Engineer: The target is a helix-turn-helix domain protein from Cyanobacteriota: MTKKQSKEAESPLKILRERLNLTQEELARQCRIPLRTYVRWETGEATPRPTIPQVKALCRELGVSIEDLPDEFGPMQVSAKDNPRSQSDDV

The starting binder is an antibody Fv, numbered sequentially along VH and along VL: VH: EVQLVQSGAEVKKPGSSVKVSCKASGGSIININVSWVRQAPGQGLEWMGAIFAYRDLTNYAQKFQGRVTITADESTSTAYMELSSLRSEDTAVYYCARILLLHMALKYWGQGTLVTVSS VL: NFMLTQPHSVSESPGKTVTISCTRSSGSITDSSVQWYQQRPGSAPTTVIYENSKRLSGVPDRFSGSIDSSSNSASLTISGLKTEDEADYYCQSYNKSTGALIFGGGTKLTVL

In silico complex, binder last:
């Protein structure tokens, strides 16, 4: 069961991006995040490790304050502090 | 910590327009994501529309499409709502509120602006 | 757009518990988060609950929010009622298809 229904919340980063009509490529480029890395942050395949400039750019491009930027970027799973998929960055 | 301060009450004639301002201060005020909600006397809350200022995206309730214009001036951290072709049924308190984009929730509310439309 | 239906009024005595319901007419209550606002007479609304059950900072823990998918509704529960809780309460959700914020009709809480 890999569906993203009640067991897994949709990526907060994806929700924010799509509500502003931004593509992954567009947001990644504006924030100077490699597209492959950005996609993995949204899917939970990698643990986000943004630089401070990247965090500032995310806040600017997403129209949110630092306090309102999600603490987790990828889909949230019950009891996972680090998303298990984020430890497989070799994809 | 974010404060929203709205312009003062207005009395308008039918057929005219009103433009209400909503100035954001405190906290991080660079990006304005503001919703406008009105409340007629003795009535409930009615959503009018929203602006996501950095992206210059607006979304209007169908009821107000064509009569409402929501804008923002990022340099002054101020949002504006203009309602045209006023009628007596537009008499209401008009509120701005900051949107939490992730939840589409209203977090900080302005104090309200009474607009009275009468002959 | 869907509708959110609230009881027109509820009343209860100080110290008791009240629950205000908010029923969604079409689609699932779980499709979008539910917020709750308090409005005292003559005042602007203030946010009490967001994201179904999270209290805004400064809101007493006697205020709680919940979702019930089987009845397609959200609830605001206020325990230990105080006279200062007398207000109108609005639920609100978001219609993903239209981008609209949807408010319930409001519930007048009277504390006797």
């Amino acid at each position: 069961m890999t569906k993203k229904q009640s067991k897994e919340a949709e990526s907060p980063l994806k929700i924010l991006r799509e509500r502003l009509n931004l593509t992954q490529e567009e947001l990644a480029r504006q924030c100077r995040i490699p597209l492959r890395t950005y996609v993995r942050w949204e899917t939970g395949e990698a643990t986000p490790r943004p630089t401070i400039p990247q965090v500032k750019a995310l806040c600017r491009e997403l129209g949110v304050s630092i306090e309102d930027l999600p603490d987790e970027f990828g889909p949230m799973q019950v009891s996972a502090k680090d998303n298990p998929r984020s430890q497989s960055d070799d994809v | 910590e974010v404060q929203l301060v709205q312009s003062g009450a207005e009395v308008k004639k039918p057929g005219s327009s009103v433009k209400v301002s909503c100035k954001a201060s405190g906290g991080s005020i660079i990006n304005i994501n503001v919703s406008w909600v009105r409340q007629a006397p003795g009535q409930g809350l009615e959503w009018m529309g929203a602006i996501f200022a950095y992206r210059d995206l607006t979304n209007y309730a169908q009821k107000f499409q064509g009569r409402v214009t929501i804008t923002a001036d990022e340099s002054t951290s101020t949002a504006y709502m203009e309602l045209s072709s006023l009628r007596s049924e537009d008499t209401a308190v008009y509120y701005c509120a900051r949107i939490l984009l992730l939840h589409m929730a209203l977090k900080y509310w302005g104090q309200g602006t009474l607009v009275t439309v009468s002959s | 757009n869907f509708m959110l239906t609230q009881p027109h009024s509820v009343s209860e005595s100080p110290g008791k518990t009240v629950t205000i319901s908010c029923t969604r007419s079409s689609g699932s209550i779980t499709d979008s988060s539910v917020q709750w606002y308090q409005q005292r007479p003559g005042s602007a609304p203030t946010t009490v609950i967001y994201e179904n059950s999270k209290r805004l900072s400064g809101v007493p823990d006697r205020f709680s929010g919940s979702i019930d998918s089987s009845s397609n509704s959200a609830s605001l529960t206020i325990s230990g009622l105080k006279t200062e809780d007398e207000a109108d309460y609005y639920c609100q959700s978001y219609n993903k298809s239209t981008g609209a914020l949807i408010f319930g009709g409001g519930t007048k809480l009277t504390v006797l």

Where does it sit?

Analyst: On a mostly helical site, around target Pro12 to Leu22 and Arg60 to Gly63. All structures here, and all verdicts on binding, are computed rather than measured.

Engineer: VH Asn33, in CDR-H1, hydrogen-bonds to the backbone of target Gly63. Would p.Asn33Asp be expected to raise or lower binding?

Analyst: Lower it sharply, most likely, so the starting design remains the current lead. The mutant has no reliable pose. Aspartate cannot donate a side-chain hydrogen bond, and its charge may sit badly near backbone carbonyls.

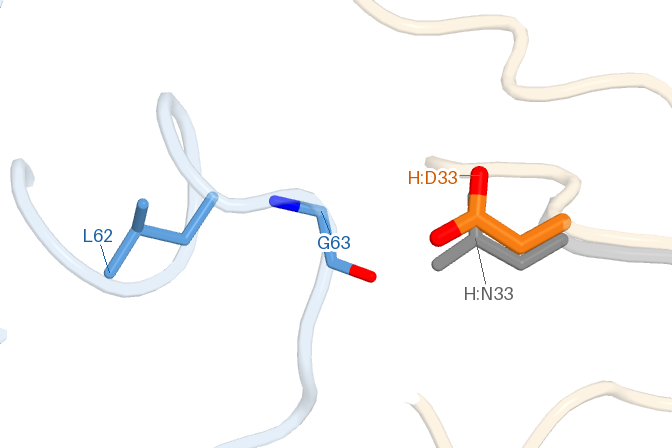
VH p.Asn33Asp overlaid on the earlier pose, with the old side chain gray, the new one orange, and target Leu62 and Gly63 blue. Throughout, dashed lines are the polar contacts of just the one model drawn; the text follows the consensus of the predictions, so the two can differ.

Engineer: VH Arg55, in CDR-H2, lies against target Leu20 and Leu22 and hydrogen-bonds to the Leu20 backbone. After p.Arg55Phe, does the antibody bind more or less avidly?

Analyst: Far less avidly, the prediction says, with no dependable placement. Phenylalanine is hydrophobic enough for those leucines, so the loss may lie in arginine's reach, charge or hydrogen bonding.

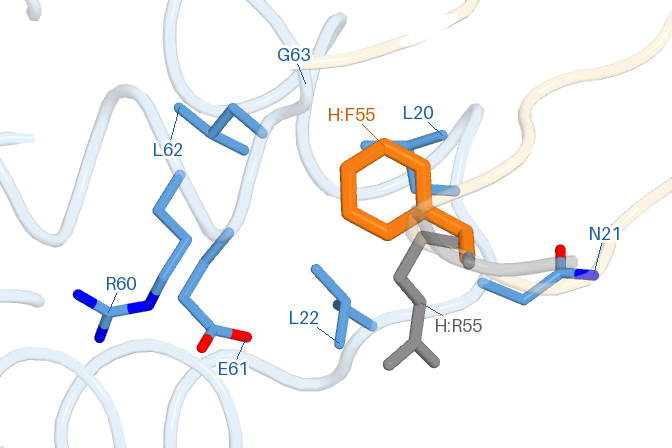
VH p.Arg55Phe overlaid on the earlier pose, near target Leu20, Leu22 and Glu61.

Engineer: VH His103, in CDR-H3, only grazes target Arg19. Does p.His103Tyr make the binder stickier?

Analyst: Yes, it is predicted to be stickier, and this mutant becomes the current lead. The pose shifts, but tyrosine also just grazes Arg19, so the contacts don't explain the gain.

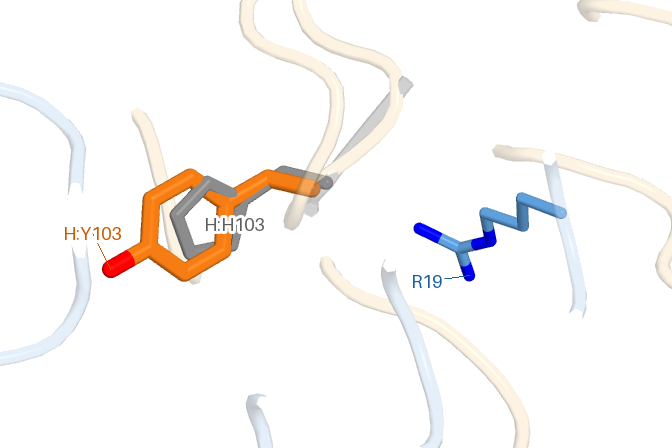
VH p.His103Tyr beside target Arg19.

Engineer: VH Leu101 nestles against target Leu16, Arg19 and Leu20, and its backbone hydrogen-bonds to Arg19. Does binding go down after p.Leu101Tyr?

Analyst: Yes, predicted binding goes down, and no trustworthy pose emerges. A larger ring with a polar tip probably fits poorly among those leucines.

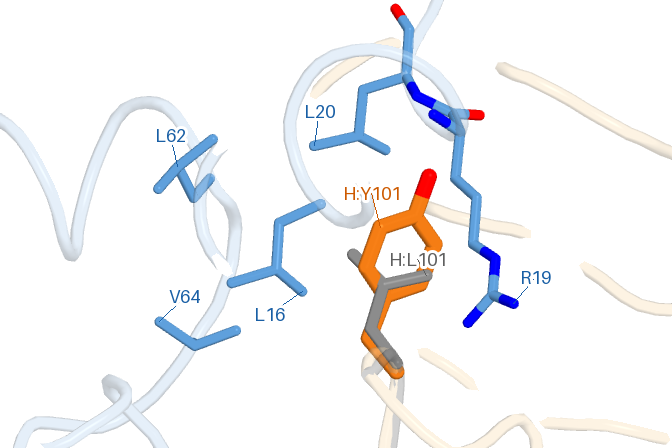
VH p.Leu101Tyr overlaid on the earlier pose, near target Leu16, Arg19 and Leu20.

Engineer: VH Asn31, in CDR-H1, has no consistent target contact. Does p.Asn31Met weaken or strengthen the association?

Analyst: Neither, as modelled, so it isn't kept. The binder resettles and VH Leu100 meets target Asp68, but methionine finds no steady partner, which may be why the swap matters little.

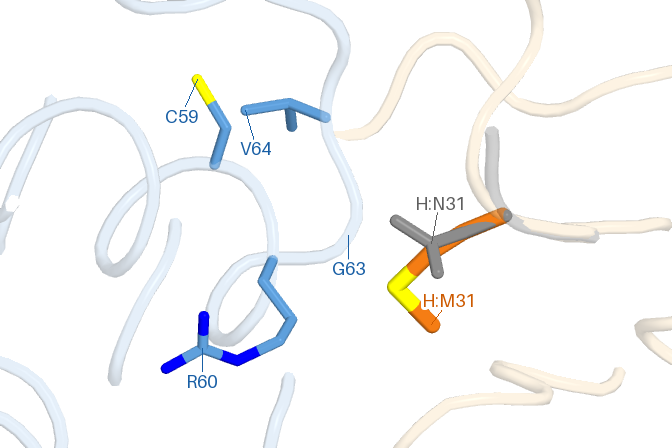
VH p.Asn31Met with target Arg60, Gly63 and Val64.

Engineer: VH Leu102 rests on target Pro12, Ile15 and Leu16, with a hydrogen bond from its backbone to Arg19. Should p.Leu102Phe raise or lower binding?

Analyst: Lower it, by the prediction. Phenylalanine keeps those contacts and adds target Pro70, while VH Leu101 reaches target Val64 in a shifted pose. The contacts don't account for the loss; perhaps the rigid ring fits less comfortably despite touching more.

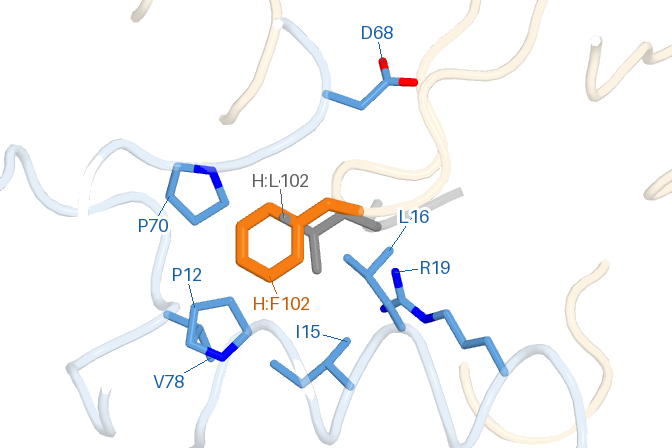
VH p.Leu102Phe among target Pro12, Ile15, Leu16 and Pro70.

Engineer: Back to VH Leu101, on target Leu16, Arg19 and Leu20. Is binding more or less avid after p.Leu101Trp?

Analyst: Less avid, as computed. The pose moves, and tryptophan keeps the packing and backbone bond with Arg19 but loses both leucines. Like tyrosine, it seems too bulky for this patch.

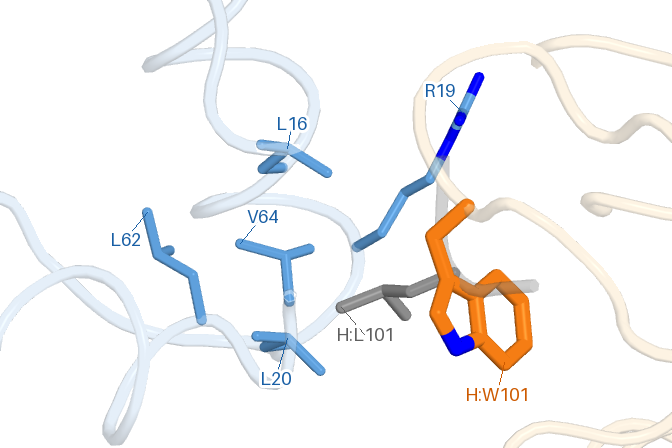
VH p.Leu101Trp with target Leu16, Arg19 and Leu20.

Engineer: VH Leu57, in CDR-H2, leans on target Leu20. Does p.Leu57Phe make the antibody stickier?

Analyst: No, it is expected to be less sticky. Phenylalanine gives up Leu20 and merely brushes target Arg19 and Asn21. The binder also shifts, parting VH Ile30 from target Ser65. The flat ring apparently cannot reproduce leucine's fit.

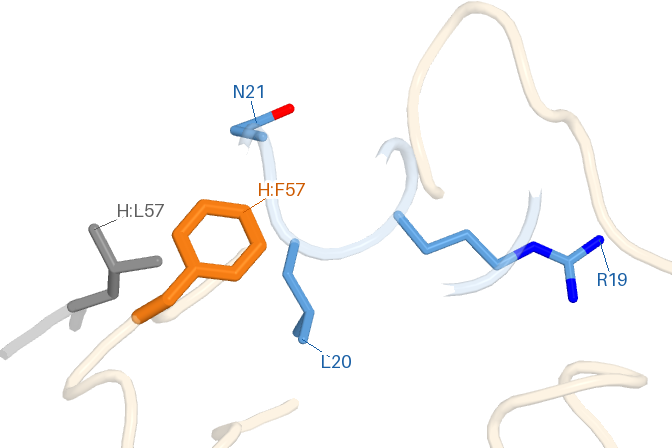
VH p.Leu57Phe near target Arg19, Leu20 and Asn21.

Engineer: VH Phe52 also sits against target Leu20. Does p.Phe52Ile weaken or strengthen the association?

Analyst: Neither, in the prediction, and phenylalanine stays. Isoleucine only skims target Arg19 and Leu20. As the pose adjusts, VH Leu102 gains target Pro70 and VH Tyr54 loses its packing against target Arg60, so gains and losses may cancel.

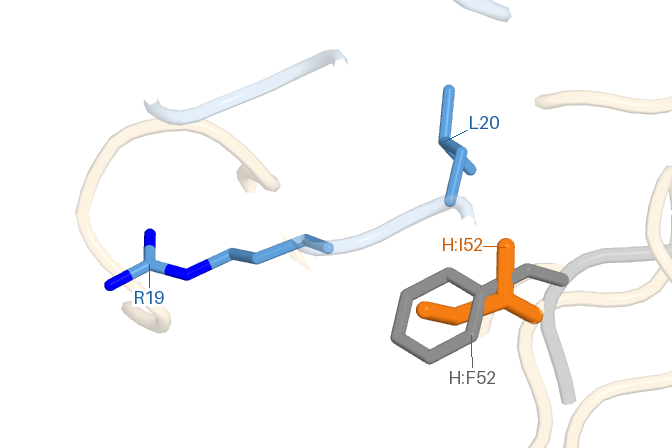
VH p.Phe52Ile beside target Arg19 and Leu20.

Engineer: At that same contact with target Leu20, does binding go down with VH p.Phe52Asp?

Analyst: Yes, computed binding drops steeply, and the mutant cannot be placed with confidence. Since isoleucine is tolerated, the likely problem is putting a charge against a hydrophobic surface, more than losing the ring.

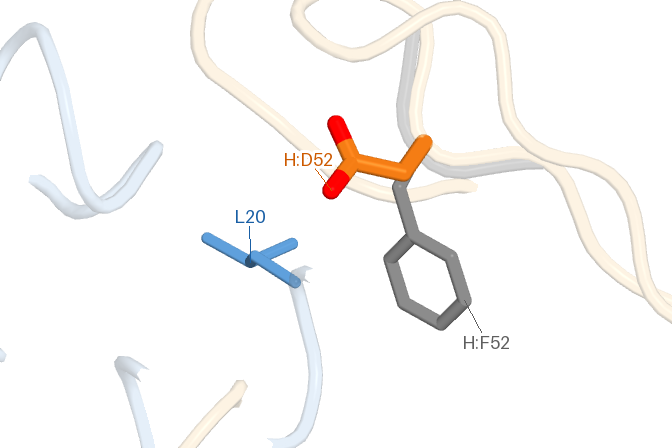
VH p.Phe52Asp overlaid on the earlier pose, beside target Leu20.

Engineer: VH Ile99, in CDR-H3, makes no lasting contact with the target. Would p.Ile99Leu raise or lower binding?

Analyst: It is predicted to raise it, and joins VH p.His103Tyr in the current lead. Leucine makes no lasting contact either, but the pose changes. VH Phe52 gains target Leu62 and Gly63, and VH Tyr54 hydrogen-bonds to target Arg60. Packing is lost between VH Ile30 and target Ser65, and between VH Arg55 and target Leu20. The benefit is presumably indirect, perhaps through loop shape.

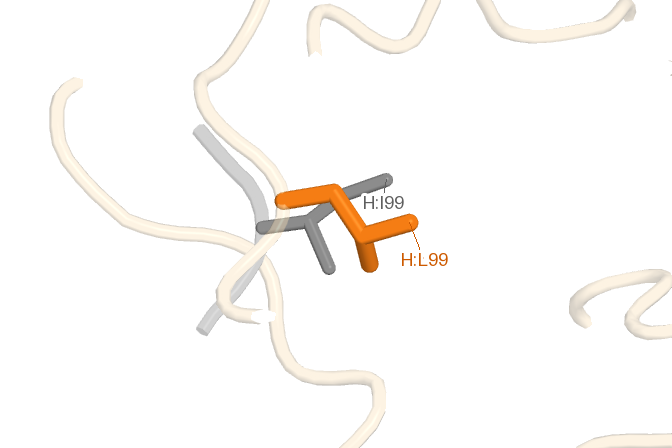
VH p.Ile99Leu, with no target residue close enough to draw.

Engineer: VH Leu101 still covers target Leu16, Arg19 and Leu20. Does the p.Leu101Ala mutant bind more or less avidly?

Analyst: Less avidly, as modelled. Only the backbone hydrogen bond to Arg19 survives. Alanine looks too short and the aromatics too large, suggesting a patch sized for leucine.

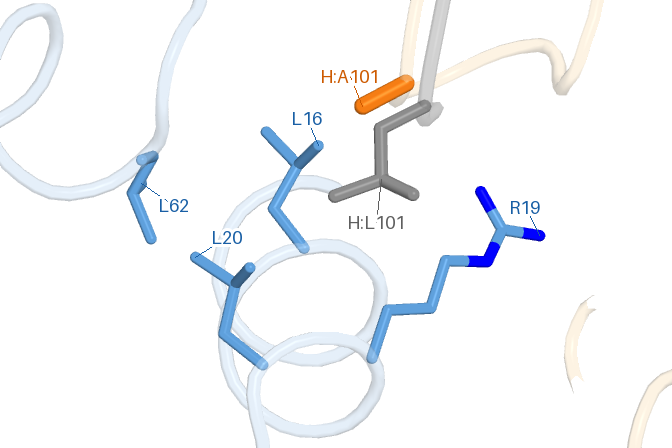
VH p.Leu101Ala with target Leu16, Arg19 and Leu20.

Engineer: VH Tyr54 lies along target Arg60 and Glu61 and hydrogen-bonds to both. Does p.Tyr54Arg make the binder stickier?

Analyst: No, it is predicted to be about equally sticky, so tyrosine stays. Arginine lies against both residues and bonds to the Arg60 backbone, but brings two positive charges close together. The retained packing may be what matters most.

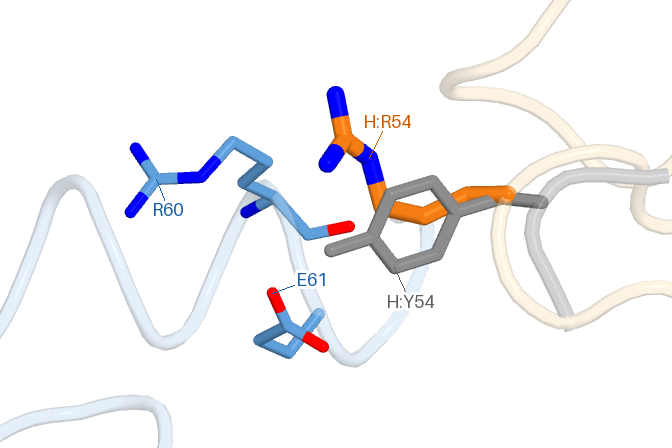
VH p.Tyr54Arg beside target Arg60 and Glu61.

Engineer: In the current lead, VH Asn33 no longer has a steady target contact. Does p.Asn33His weaken or strengthen the association?

Analyst: It greatly strengthens the predicted association and is carried forward. Histidine hydrogen-bonds to the backbone of target Leu62 and rests against Gly63. Its ring probably spans the gap better than asparagine and, unlike aspartate, can donate a hydrogen bond.

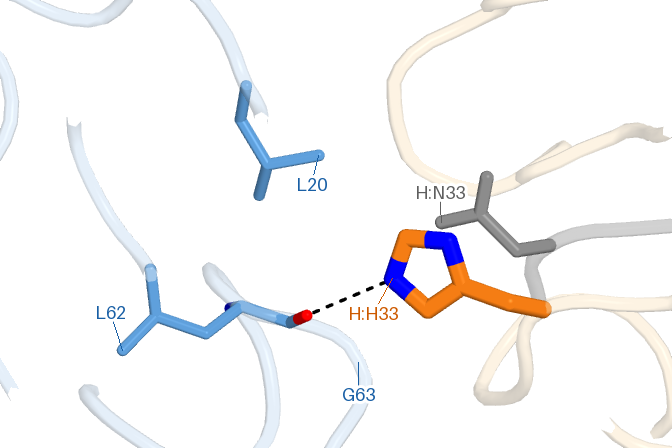
VH p.Asn33His with target Leu20, Leu62 and Gly63.

Engineer: VL Arg55, in CDR-L2, has no regular partner on the target. Does binding go down after VL p.Arg55Tyr?

Analyst: No, it is expected to stay level, and the current lead stands. Tyrosine finds no regular partner either, so this position probably contributes little.

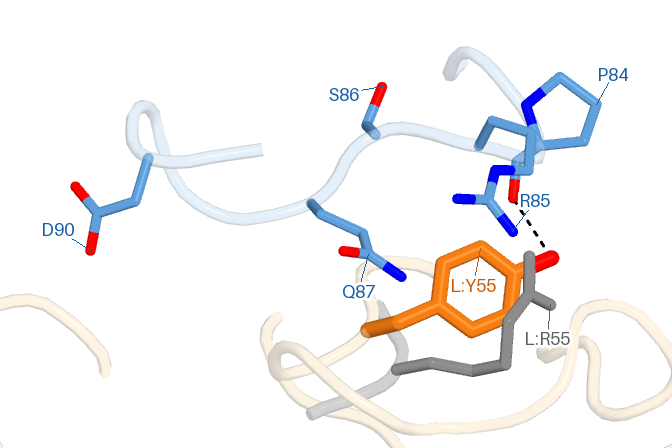
VL p.Arg55Tyr with target Pro84 to Gln87 and Asp90.

Engineer: VH Arg55 now lies on target Leu22 and forms a salt bridge with Glu61. Would VH p.Arg55Asn raise or lower binding?

Analyst: Lower it, according to the prediction. Asparagine scarcely reaches Glu61, although the altered pose brings VH His33 onto target Leu20. As with phenylalanine, losing a long, positively charged side chain is the likely cost.

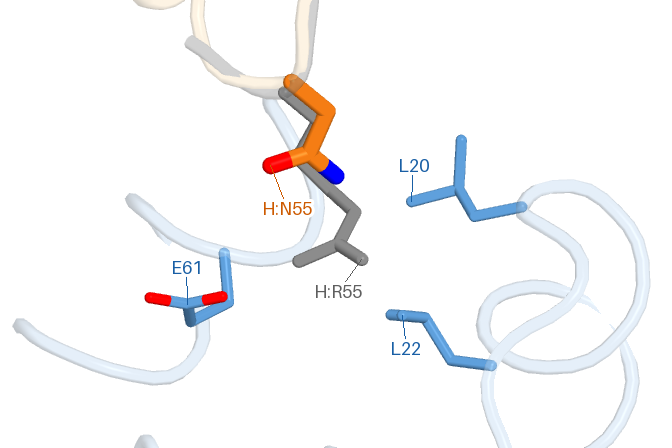
VH p.Arg55Asn near target Leu20, Leu22 and Glu61.

Engineer: Which design ranks highest overall?

Analyst: VH p.Asn33His + p.Ile99Leu + p.His103Tyr, with VL unchanged. It is predicted to bind far better than the start, and its interface is modelled with confidence.

Its sequence is: VH: EVQLVQSGAEVKKPGSSVKVSCKASGGSIINIHVSWVRQAPGQGLEWMGAIFAYRDLTNYAQKFQGRVTITADESTSTAYMELSSLRSEDTAVYYCARLLLLYMALKYWGQGTLVTVSS VL: NFMLTQPHSVSESPGKTVTISCTRSSGSITDSSVQWYQQRPGSAPTTVIYENSKRLSGVPDRFSGSIDSSSNSASLTISGLKTEDEADYYCQSYNKSTGALIFGGGTKLTVL

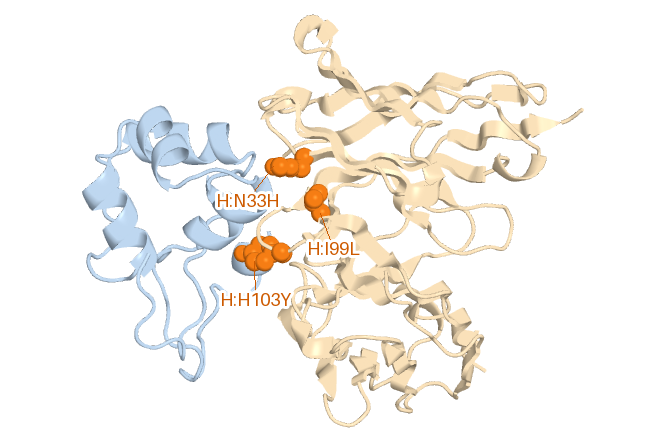
The whole final complex, with the target pale blue, the binder pale orange, and side chains that differ from the start as orange spheres.

Engineer: So what does this target want from a binder?

Analyst: The predictions favor leucines at VH 101 and 102, covering target Pro12, Ile15, Leu16 and Leu20 while their backbones hydrogen-bond to Arg19. VH Met104 and VL Tyr94 also engage that arginine, and VH Lys107 and VL Leu56 touch target Val91, though no mutant tests those four.

Around target Arg60 to Gly63, they favor histidine at VH 33 to bond with the backbone, a hydrophobic side chain at VH 52, and arginine at VH 55 to pair with Glu61. VH 54 accepts tyrosine or arginine. Leucine at VH 99 and tyrosine at VH 103 are preferred despite little direct contact.

They argue against aspartate at VH 33 or 52, aromatic replacements for the leucines at VH 57, 101 and 102, trimming VH 101 to alanine, and giving up the arginine at VH 55.